The target is a glutaredoxin family protein from bacteria: MTGSPHITFVTRDRCSICEDLHERVLAHTKRLGIDVVTVDVDTDPALLERYGHTVPVLLRADGTVLAAGRVSTPSLLVALVAAKRSNR
The starting binder is an antibody Fv, with a heavy chain (HC) and a light chain (LC), each numbered straight along its sequence: VH: QVQLQQSGAELVRPGTSVKVSCKASGYIFNVHAMQWIKQRPGQGLEWIGVISLIINVIDYNANFKGKATLTADKSSSIVYMQLSSLTSDDSAVYFCARISYDIKKAEEYWGQGTTLTVSS VL: DVVMTQTPLSLPVSLGDQASISCSSSQSIVNRYGIEKLHWYLQKPGQSPKLLIYKASNRESGVPDRFSGSGSGTYFTLKISRVEAEDLGVYFCSQSYKRPITFGGGTKLEIK

Predicted starting complex, target first:
């Protein structure tokens, strides 16, 4: 969002690893003050082509990949802290 | 709050071009797409196309290729639609609408509409 | 293009009645994950369309529970259990399965 740190969570409905990561992303971003924009990869053919085989994907505010696939909680936390610092 | 403010009504002559703007407020950080919809009385709603800012892709309804051109100014959060070679068939209300990409929420926002009248 | 056919074109009701609107598509609009790419909008006079139901059966935030959507494949229904004055206007279905996005012709919900 405007002037606050945000990340984009590219996901798919009925995807268990996506749902697991999403829960962890929401919990940790809430504590870190990071806004999350959730994107359904299946809403746009170009999104599907770019990310459909790698969901779930976390993107930085500039659109670069922050993390993808199965992500451990320690790796997730490192990535989120890094993303918050770059959005300051 | 998210708002889409469109430019005002246009009265133009056939054969000219017009550029309609759609200014987003409440900030859009290149993670949204903006579609354009034409509404004529008796013709219902027609999808013109979309500019997807997250992936920098523009997609047009084939019926509007060569008629409509979508552009965006990301720094000012404005999307433009230019209509060329205007005829009376282009007279309509035109809406911009933010496409929701969310799985669980479909919070869509629509502009107020821009009336275009092409008078012969 | 996917053709969306909506019936009826006009639906006169009394307040408190149940209303039912149908929408059919010229091909299946369910994706390979079983998600119905069918949405319902209400346009009140002088206003922009407003999303009511997305993905066939999910109510948008703030939409009363008297609105319900159902269906799959090529046939979909929007029901209003007890029509209120604020529900009057033109209802559109749309599909987002295949571009171009296409809309039904609309159903005008009006007082008898």
């Amino acid at each position: 969002m405007t002037g606050s740190p945000h990340i984009t969570f590219v996901t798919r409905d009925r995807c268990s690893i996506c749902e697991d990561l999403h829960e962890r992303v929401l919990a940790h971003t809430k504590r870190l003050g990071i806004d999350v924009v959730t994107v359904d990869v299946d809403t746009d053919p170009a999104l599907l082509e770019r990310y459909g085989h790698t969901v779930p994907v976390l993107l930085r505010a500039d659109g670069t990949v922050l993390a993808a696939g199965r992500v451990s909680t320690p790796s997730l936390l490192v990535a989120l802290v890094a993303a918050k610092r770059s959005n300051r | 709050q998210v708002q889409l403010q469109q430019s005002g009504a246009e009265l133009v002559r056939p054969g000219t071009s017009v550029k309609v703007s759609c200014k987003a407020s409440g900030y859009i950080f290149n993670v949204h797409a903006m579609q354009w919809i034409k509404q004529r009385p008796g013709q219902g709603l027609e999808w013109i196309g979309v500019i997807s800012l997250i992936i920098n892709v523009i997609d047009y309804n084939a019926n509007f290729k060569g008629k409509a051109t979508l552009t965006a100014d990301k720094s000012s959060s404005i999307v433009y639609m230019q209509l060329s070679s205007l005829t009376s068939d282009d007279s309509a209300v035109y809406f911009c609408a933010r496409i929701s990409y969310d799985i669980k929420k479909a919070e869509e926002y629509w502009g107020q509409g821009t009336t275009l009248t092409v008078s012969s | 293009d996917v053709v969306m056919t909506q019936t009826p074109l006009s639906l006169p009701v009394s307040l408190g009645d149940q209303a039912s609107i149908s929408c059919s598509s010229s091909q299946s609009i369910v994706n390979r994950y079983g998600i119905e790419k069918l949405h319902w909008y209400l346009q009140k006079p002088g206003q922009s369309p407003k999303l009511l139901i997305y993905k066939a059966s999910n109510r948008e935030s703030g939409v009363p529970d008297r609105f319900s959507g159902s269906g799959s494949g090529t046939y979909f229904t929007l029901k209003i259990s007890r029509v209120e004055a604020e529900d009057l206007g033109v209802y559109f279905c749309s599909q987002s399965y295949k571009r171009p996005i296409t809309f039904g012709g609309g159903t005008k919900l009006e007082i008898k």

No binding was tested in the lab: every structure, and every gain or loss in binding described here, is a computer prediction.

## Round 1: HC S52N / LC R99Y

Q: HC S52N sits in CDR-H2, and LC R99Y, in CDR-L3, trades a positive charge for an aromatic ring. Does the pair help or hurt?

A: The pair is more likely to bind, by the model, so both mutations enter the working design. HC S52 hydrogen-bonds to the target's D44, and N52 keeps that bond. LC R99 forms a salt bridge with D44 and lies against the target's P45; Y99 gives up the salt bridge but still covers P45. Perhaps a flat ring suits the proline well enough to repay the lost charge pair, though the two mutations are not separated.

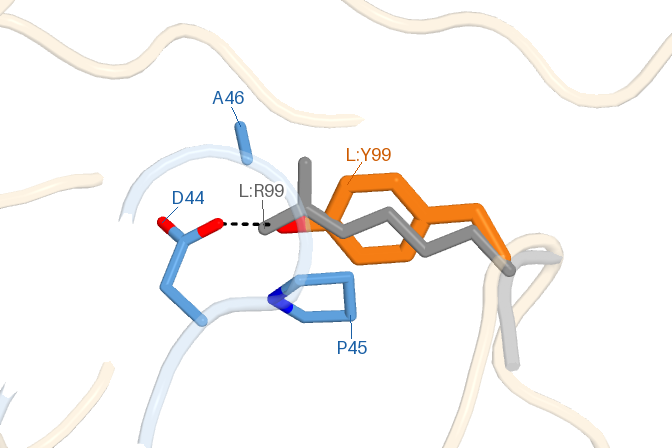
The old LC R99 in gray is laid onto the new pose, with Y99 in orange and target residues D44, P45 and A46 in blue. Throughout, dashed lines are the polar contacts of just the one model drawn; the text goes by what most predictions agree on, which may be fewer bonds.

## Round 2: HC Y101I / LC S96E

Q: What if the tyrosine at HC 101, in CDR-H3, becomes a greasy isoleucine, while LC S96E adds a negative charge in CDR-L3?

A: The predicted effect is strongly negative, and the working design stays as it is. HC Y101 touches the target's V39, T43, D44 and L47, hydrogen-bonds to D44, and shares a backbone-to-backbone hydrogen bond with D40. LC S96 only grazes P45. The variant's modelled pose is too uncertain to read new contacts from. One likely factor is that isoleucine has no polar group to replace the bond to D44, but S96E may contribute too.

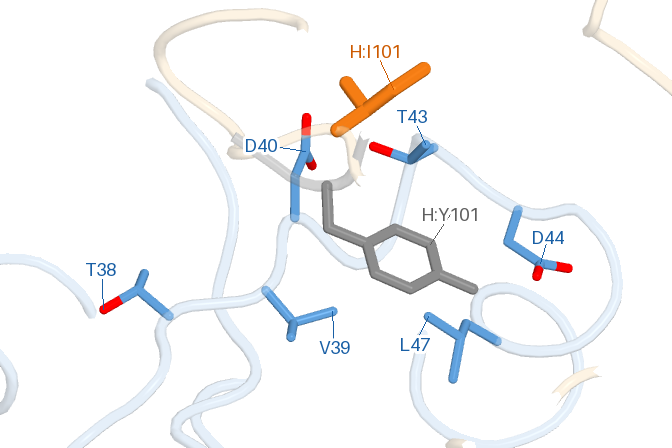
HC Y101I is laid onto the earlier design's pose, near target residues T38, V39, D40, T43, D44 and L47.

## Round 3: HC Y101A / LC G34Y / LC K55Y / LC Y97F

Q: HC Y101A cuts the same side chain back to a stub. Alongside it come LC G34Y in CDR-L1, K55Y in CDR-L2 and Y97F in CDR-L3. Can three light-chain rings make up for one lost in the heavy chain?

A: This set underperforms in silico and is dropped. HC A101 keeps V39 and the backbone bond with D40, but loses T43, D44 and L47. LC K55 has a salt bridge with the target's D40, whereas Y55 merely brushes D42 and T43. LC G34 loses its slight touch on R14 as tyrosine, and LC 97 grazes P45 either way. HC N56 gains a hydrogen bond to the backbone of D62. Alanine is probably too small to fill tyrosine's place, yet the lost salt bridge could matter as well.

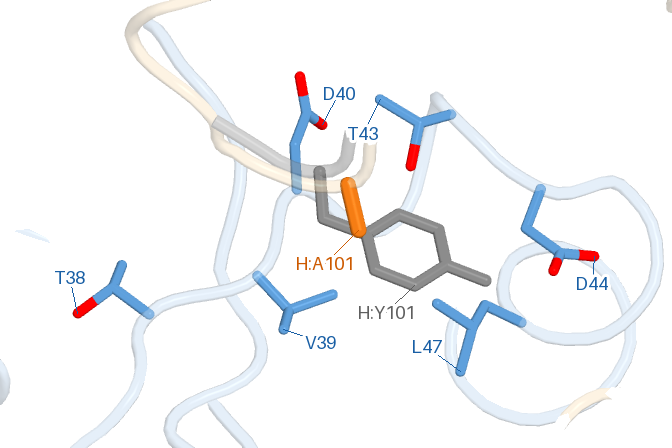
HC Y101A is shown with target residues T38, V39, D40, T43, D44 and L47.

## Round 4: HC S100K / LC Y99Q

Q: The target offers several acidic residues here. Does a lysine at HC 100, in CDR-H3, exploit them, when LC Y99Q replaces a ring with a polar chain?

A: The combination scores far below the working design, which is kept. HC S100 has only a light touch on the target's T43, while LC Y99 rests on P45. No trustworthy pose emerges for the variant, so its contacts remain unknown. Glutamine has no aromatic ring to lay on the proline, which may explain part of the drop; the lysine's share is unclear.

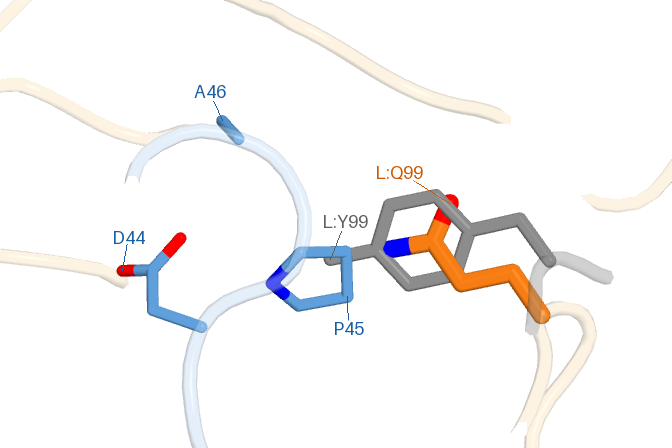
LC Y99Q is shown beside target residues D44, P45 and A46.

## Round 5: HC G26F / HC I54N

Q: HC G26F puts a large ring in CDR-H1, at a position that has no lasting contact with the target. HC I54N makes a greasy CDR-H2 position polar. How does the pair fare?

A: It is computed to be highly unfavorable, and neither mutation is kept. HC I54 sits against the target's V39 and L47, both hydrophobic. Asparagine is a poor match for such neighbors, a plausible cause of the loss. Still, the new pose cannot be relied on, and G26F is not tested alone.

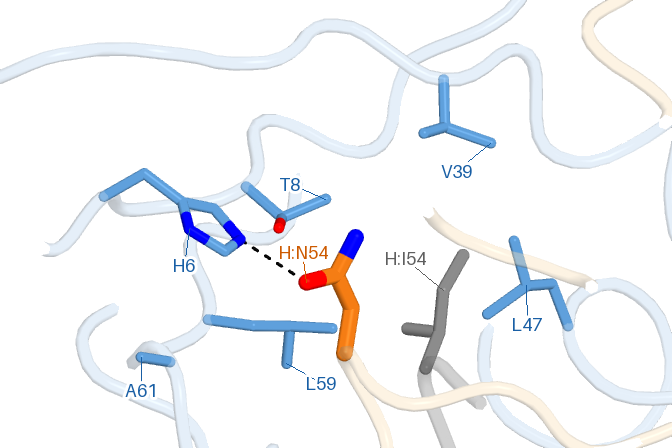
HC I54N is shown with target residues H6, T8, V39, L47, L59 and A61.

## Round 6: HC I55L / LC Y97L

Q: Next door, HC I55L reshapes a greasy side chain without changing its size much. LC Y97L removes a ring in CDR-L3. Is either change noticeable?

A: Hardly: the pair is computed to be neutral, and the working design is not updated. HC L55 holds the same four target residues as I55, namely A46, L47, R50 and Y51. LC 97 skims P45 before and after, and LC Y33 picks up contact with D42. Leucine and isoleucine are similar in size and greasiness, which probably accounts for the calm at HC 55.

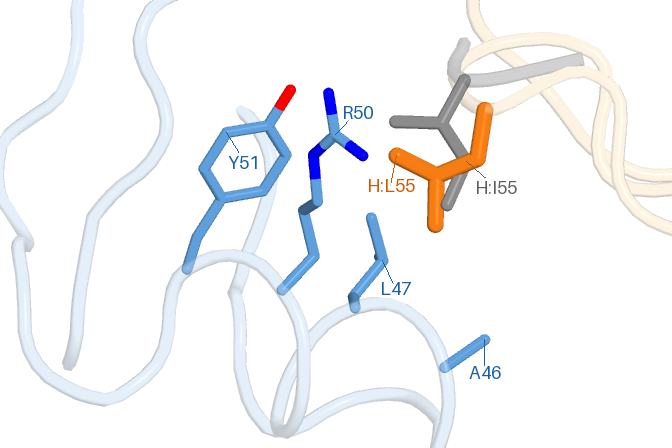
HC I55L is shown with target residues A46, L47, R50 and Y51.

## Round 7: HC I54N / HC Y101F

Q: HC I54N returns, now with HC Y101F, which keeps tyrosine's ring but removes its hydroxyl. Is the ring enough?

A: The pair is less likely to bind, by the model, and is set aside. The working design has I54 against V39 and L47, and Y101 bonded to D44 as well as touching V39, T43, D44 and L47. What replaces these contacts cannot be said, because the predicted pose is unreliable. Phenylalanine cannot make a side-chain hydrogen bond to D44, a probable cost, but I54N clouds the verdict.

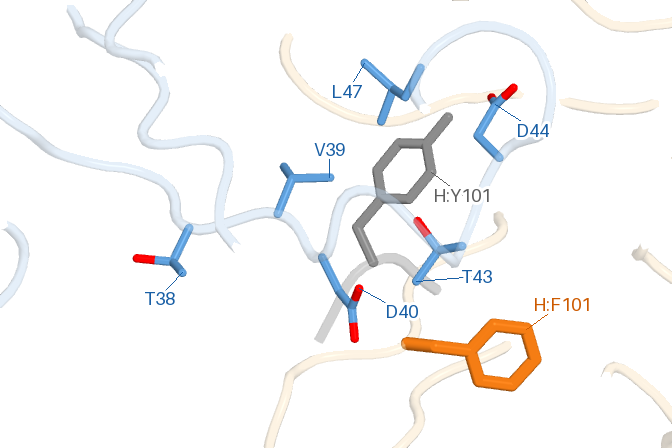
HC Y101F is shown with target residues T38, V39, D40, T43, D44 and L47.

## Round 8: HC V57T / HC D102N / LC K37Y / LC I101Y

Q: Four mutations arrive together: HC V57T in CDR-H2, HC D102N in CDR-H3, LC K37Y in CDR-L1 and LC I101Y in CDR-L3. What do two more light-chain tyrosines bring?

A: The set outperforms the working design in silico and replaces it. LC K37 hydrogen-bonds to the backbone of the target's D42; Y37 keeps that bond and also lies against D42. LC I101 has no lasting contact, whereas Y101 reaches P45. HC 57 stays marginal, brushing R50 and now A46, and HC 102 touches nothing in either form. The added aromatic surface may be what helps, though no single mutation can claim the gain.

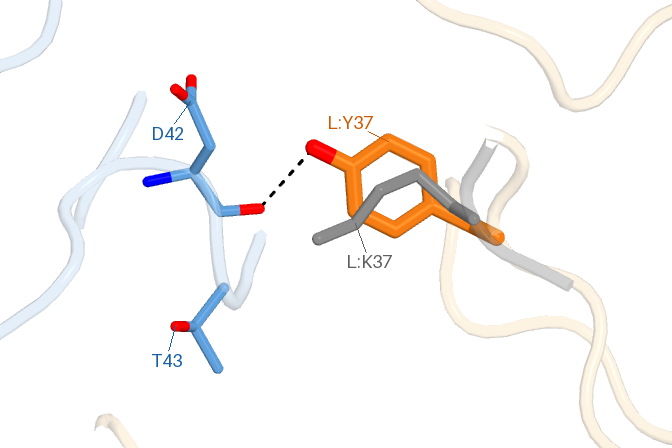
LC K37Y is shown with target residues D42 and T43.

## Round 9: HC I54Y / LC Y37K

Q: If tyrosine does well elsewhere, does it suit HC 54? HC I54Y tests this, while LC Y37K restores the starting lysine.

A: The predicted effect is negative, and large; the working design stands. HC Y54 keeps L47 and gains T8, but leaves V39. LC K37 keeps its bond to the backbone of D42 and loses the broader contact with that residue. Tyrosine may simply be too bulky for the space isoleucine fills, although both mutations cost contacts.

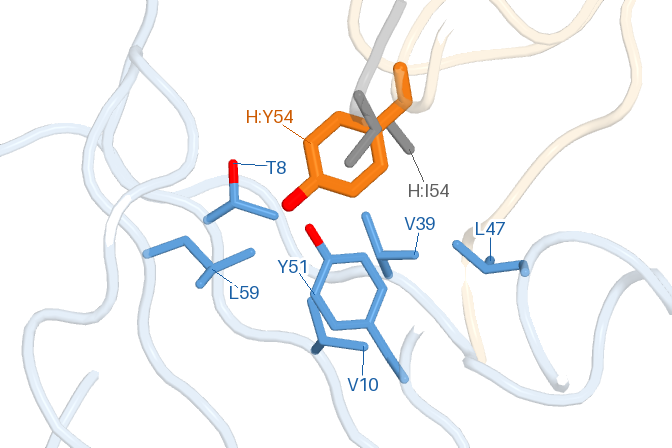
HC I54Y is shown with target residues T8, V10, V39, L47, Y51 and L59.

## Round 10: HC N52Y / HC I103V / LC Y37R / LC Y99S

Q: HC N52Y enlarges a CDR-H2 side chain and HC I103V trims one in CDR-H3. LC Y37R and LC Y99S each remove a ring. Where does that leave binding?

A: Far below the working design, by prediction, so none is adopted. HC N52 lightly touches D44, A46 and L47; HC I103 sits on D13 and D40; LC Y37 holds D42; LC Y99 covers P45. With no dependable pose for the variant, their fates are unknown. Serine is too small to cover the proline as tyrosine does, which may be one cause among four candidates.

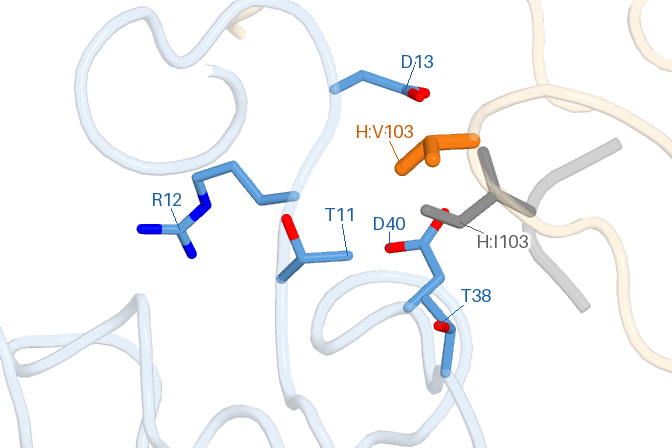
HC I103V is shown with target residues T11, R12, D13, T38 and D40.

## Round 11: LC Y37I / LC Y97W

Q: Suppose LC Y37I makes the D42 contact purely greasy, and LC Y97W puts the largest ring at a marginal spot. Do they balance out?

A: No, this pair is computed to be unfavorable, and the working design is retained. LC I37 only skims D42 and loses the hydrogen bond to its backbone. LC W97 leaves P45 for L48. Elsewhere, HC I28 gains H6 and LC Y99 gains a hydrogen bond to D44, but HC Y101 loses T43. Isoleucine's side chain cannot hydrogen-bond, a likely part of the loss, with W97's effect unresolved.

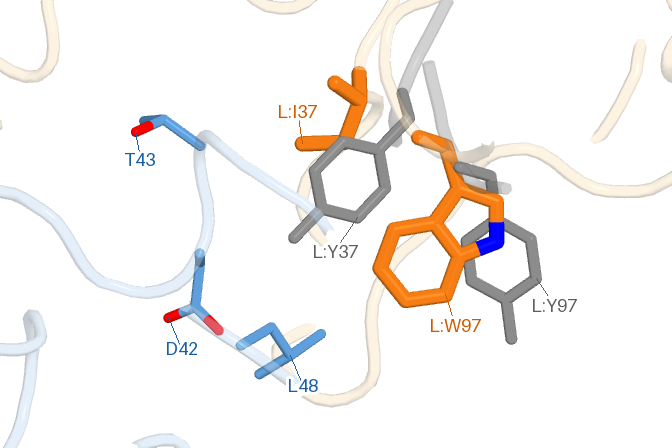
LC Y37I and LC Y97W are shown with target residues D42, T43 and L48.

## Round 12: HC T57W / HC S100I / LC Y33K / LC Y97D

Q: HC T57W and HC S100I enlarge two lightly used positions, in CDR-H2 and CDR-H3. LC Y33K and LC Y97D introduce opposite charges in CDR-L1 and CDR-L3. Does the target welcome them?

A: Not in the model: the set scores far below the working design and is rejected. Before the change, LC Y33 rests on the target's R12, HC T57 brushes A46 and R50, HC S100 brushes T43, and LC Y97 brushes P45. The variant's pose is too doubtful to describe. A lysine facing the positively charged R12 invites repulsion, one possible reason among several.

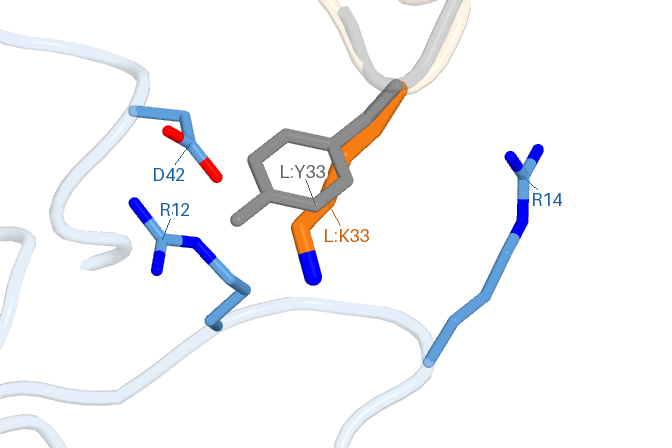
LC Y33K is shown with target residues R12, R14 and D42.

## Round 13: HC Y101V / LC Y97M

Q: Back at HC 101, valine takes its turn in HC Y101V, paired with LC Y97M. Is a mid-sized greasy side chain adequate?

A: The pair underperforms in silico, leaving the working design unchanged. HC V101 keeps V39 and the backbone bond with D40, but T43, D44 and L47 are lost, along with the hydrogen bond to D44. LC M97 has the same slight touch on P45 as Y97, and LC Y99 gains a bond to D44. Since LC 97 barely changes, valine's smaller, nonpolar side chain looks the likelier cause.

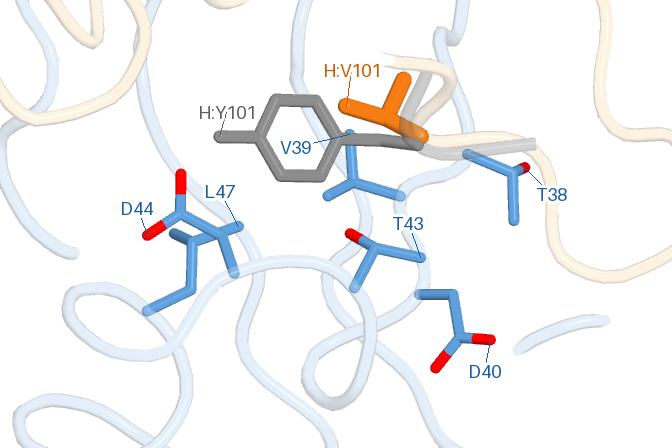
HC Y101V is shown with target residues T38, V39, D40, T43, D44 and L47.

## Round 14: HC I54L / HC I55L / HC Y101H / LC Y97L

Q: HC I54L and HC I55L swap one greasy shape for another, HC Y101H tries a smaller polar ring, and LC Y97L returns. What becomes of the four together?

A: They are more likely to bind than the working design, by the model, and all four are carried forward. HC L54 keeps V39 but loses L47, and L55 keeps its four partners. HC H101 retains V39, D44, L47 and the backbone bond with D40, while its side-chain hydrogen bond moves from D44 to T43. LC L97 still grazes P45, and LC K55 loses its salt bridge with D40. Histidine, polar and aromatic, may do much of tyrosine's work, but these contacts do not explain a gain.

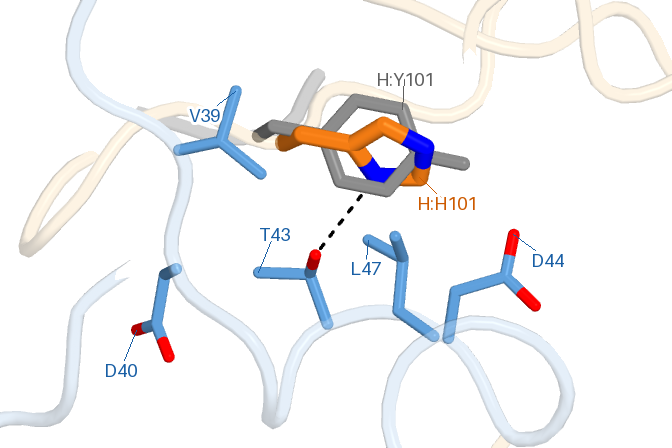
HC Y101H is shown with target residues V39, D40, T43, D44 and L47.

## Round 15: HC I28V / HC V31I / HC S100G / LC L97I

Q: These look like gentle changes: HC I28V and HC V31I in CDR-H1, HC S100G in CDR-H3, and LC L97I in CDR-L3. Are they gentle in effect?

A: The predicted effect is strongly negative, and the working design holds. HC V28 still skims H6 and V37, and I31 still sits on V37. HC G100, with no side chain, loses its slight touch on T43. LC I97 adds a faint touch on D42 to the one on P45. Further off, HC L54 loses V39 and H101 loses L47. The contacts hardly account for so large a drop.

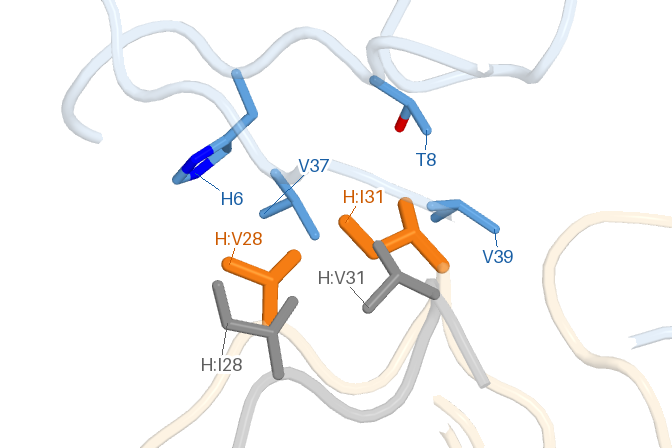
HC V31I and HC I28V are shown with target residues H6, T8, V37 and V39.

## Round 16: HC I99D / HC S100F / LC N31Y / LC Y101N

Q: HC I99D brings a negative charge into CDR-H3 beside HC S100F, while LC N31Y adds a ring in CDR-L1 and LC Y101N removes one in CDR-L3. Do the new contacts outweigh the old?

A: They do not: the set is computed to be highly unfavorable and goes no further. HC F100 settles on T43, LC Y31 shifts from D42 to L48, HC I28 gains H6 and V37, and HC I103 gains T11. Against that, LC N101 only skims P45, HC H101 loses L47, and LC Y37 loses its bond to the backbone of D42. HC D99 now lies close to the target's D44, and repulsion between like charges is a probable contributor.

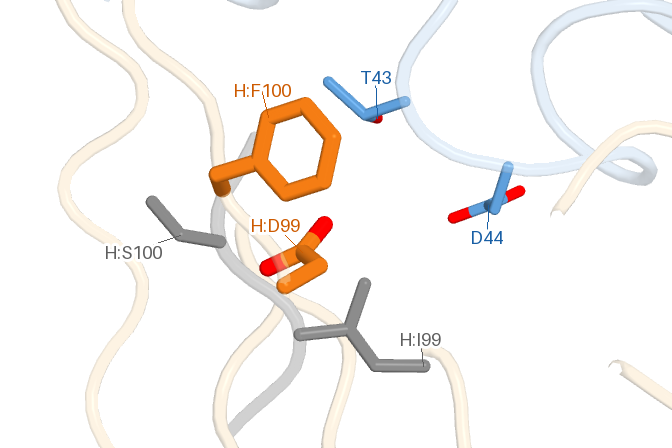
HC I99D and HC S100F are shown with target residues T43 and D44.

## Round 17: HC H101Y / LC E60D

Q: HC H101Y restores the original tyrosine in the changed surroundings, and LC E60D shortens an acidic side chain in CDR-L2. Which ring does the interface prefer now?

A: The pair scores above the working design, in the prediction, and takes its place. HC Y101 keeps V39, D44, L47 and the backbone bond with D40, and its side-chain hydrogen bond returns from T43 to D44. HC I28 gains H6 and HC I103 gains D42 and T43, though HC L54 loses V39. LC 60 has no lasting contact in either form, so tyrosine's bond to the acidic D44 is the more likely source of the gain.

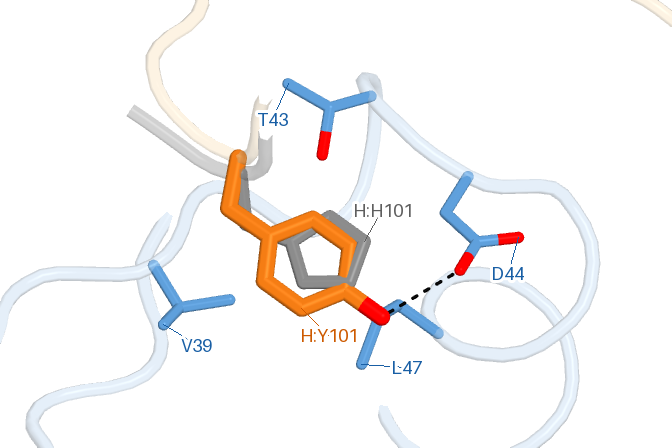
HC H101Y is shown with target residues V39, T43, D44 and L47.

## Round 18: HC L54W / HC Y101L / HC K104L / LC Y37R

Q: HC L54W enlarges the CDR-H2 contact, HC Y101L and HC K104L make CDR-H3 greasier, and LC Y37R adds a charge. Can the interface absorb all this?

A: The model says it is far less likely to bind, and the working design remains. There, HC L54 grazes V39, L47 and L59, Y101 holds its usual partners, K104 forms a salt bridge with the target's D13, and LC Y37 holds D42. The variant yields no pose worth interpreting. Uncharged leucine cannot maintain the salt bridge to D13, which may be one of several losses.

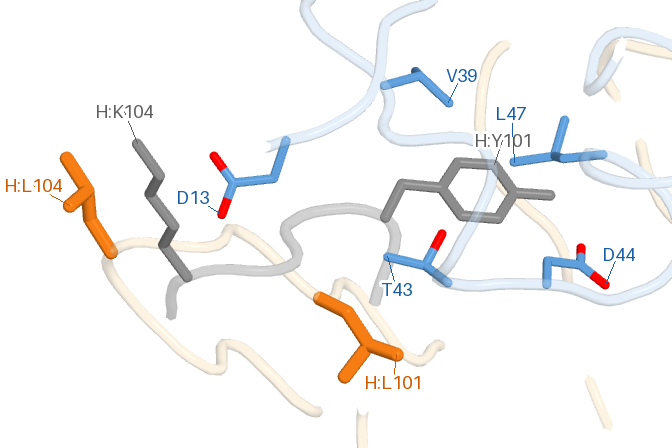
HC Y101L and HC K104L are laid onto the earlier design's pose, near target residues D13, V39, T43, D44 and L47.

## The final design

The overall best is the working design set in Round 17, predicted to bind far better than the start: VH: QVQLQQSGAELVRPGTSVKVSCKASGYIFNVHAMQWIKQRPGQGLEWIGVINLLLNTIDYNANFKGKATLTADKSSSIVYMQLSSLTSDDSAVYFCARISYNIKKAEEYWGQGTTLTVSS VL: DVVMTQTPLSLPVSLGDQASISCSSSQSIVNRYGIEYLHWYLQKPGQSPKLLIYKASNRDSGVPDRFSGSGSGTYFTLKISRVEAEDLGVYFCSQSLKYPYTFGGGTKLEIK

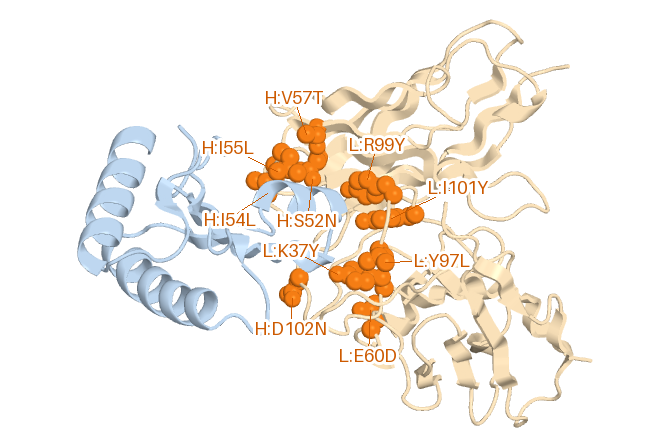
The whole final complex shows the target in pale blue and the binder in pale orange, with side chains that differ from the start as orange spheres.

## What this target wants from a binder

Q: Which positions carry the interface, and what does each need?

A: The predictions favor a tyrosine at HC 101, touching the target's V39, D44 and L47 and bonding to D44. Isoleucine, alanine, phenylalanine, valine and leucine all appear there in losing sets; histidine is accepted in one winning set, then gives way to tyrosine. HC 54 and 55 favor medium-sized greasy side chains against the target's helix and strand. Asparagine, tyrosine and tryptophan at HC 54 all fall in losing sets.

On the light chain, tyrosines at 37, 99 and 101 are favored, covering D42 and P45. Their replacements lose, always in company. LC Y33 on R12 is best left without a positive charge. HC N52, bonded to D44, and HC K104, paired with D13, also look worth keeping.

Q: What should be avoided?

A: Added negative charge, above all, near the target's D40, D42 and D44: each set that brings it to HC 99, LC 96 or LC 97 does far worse. Positive charge is no sure remedy, since LC R99 gives way to tyrosine in a winning pair. Because mutations nearly always travel together, these are leanings drawn from predictions, and each deserves a test alone.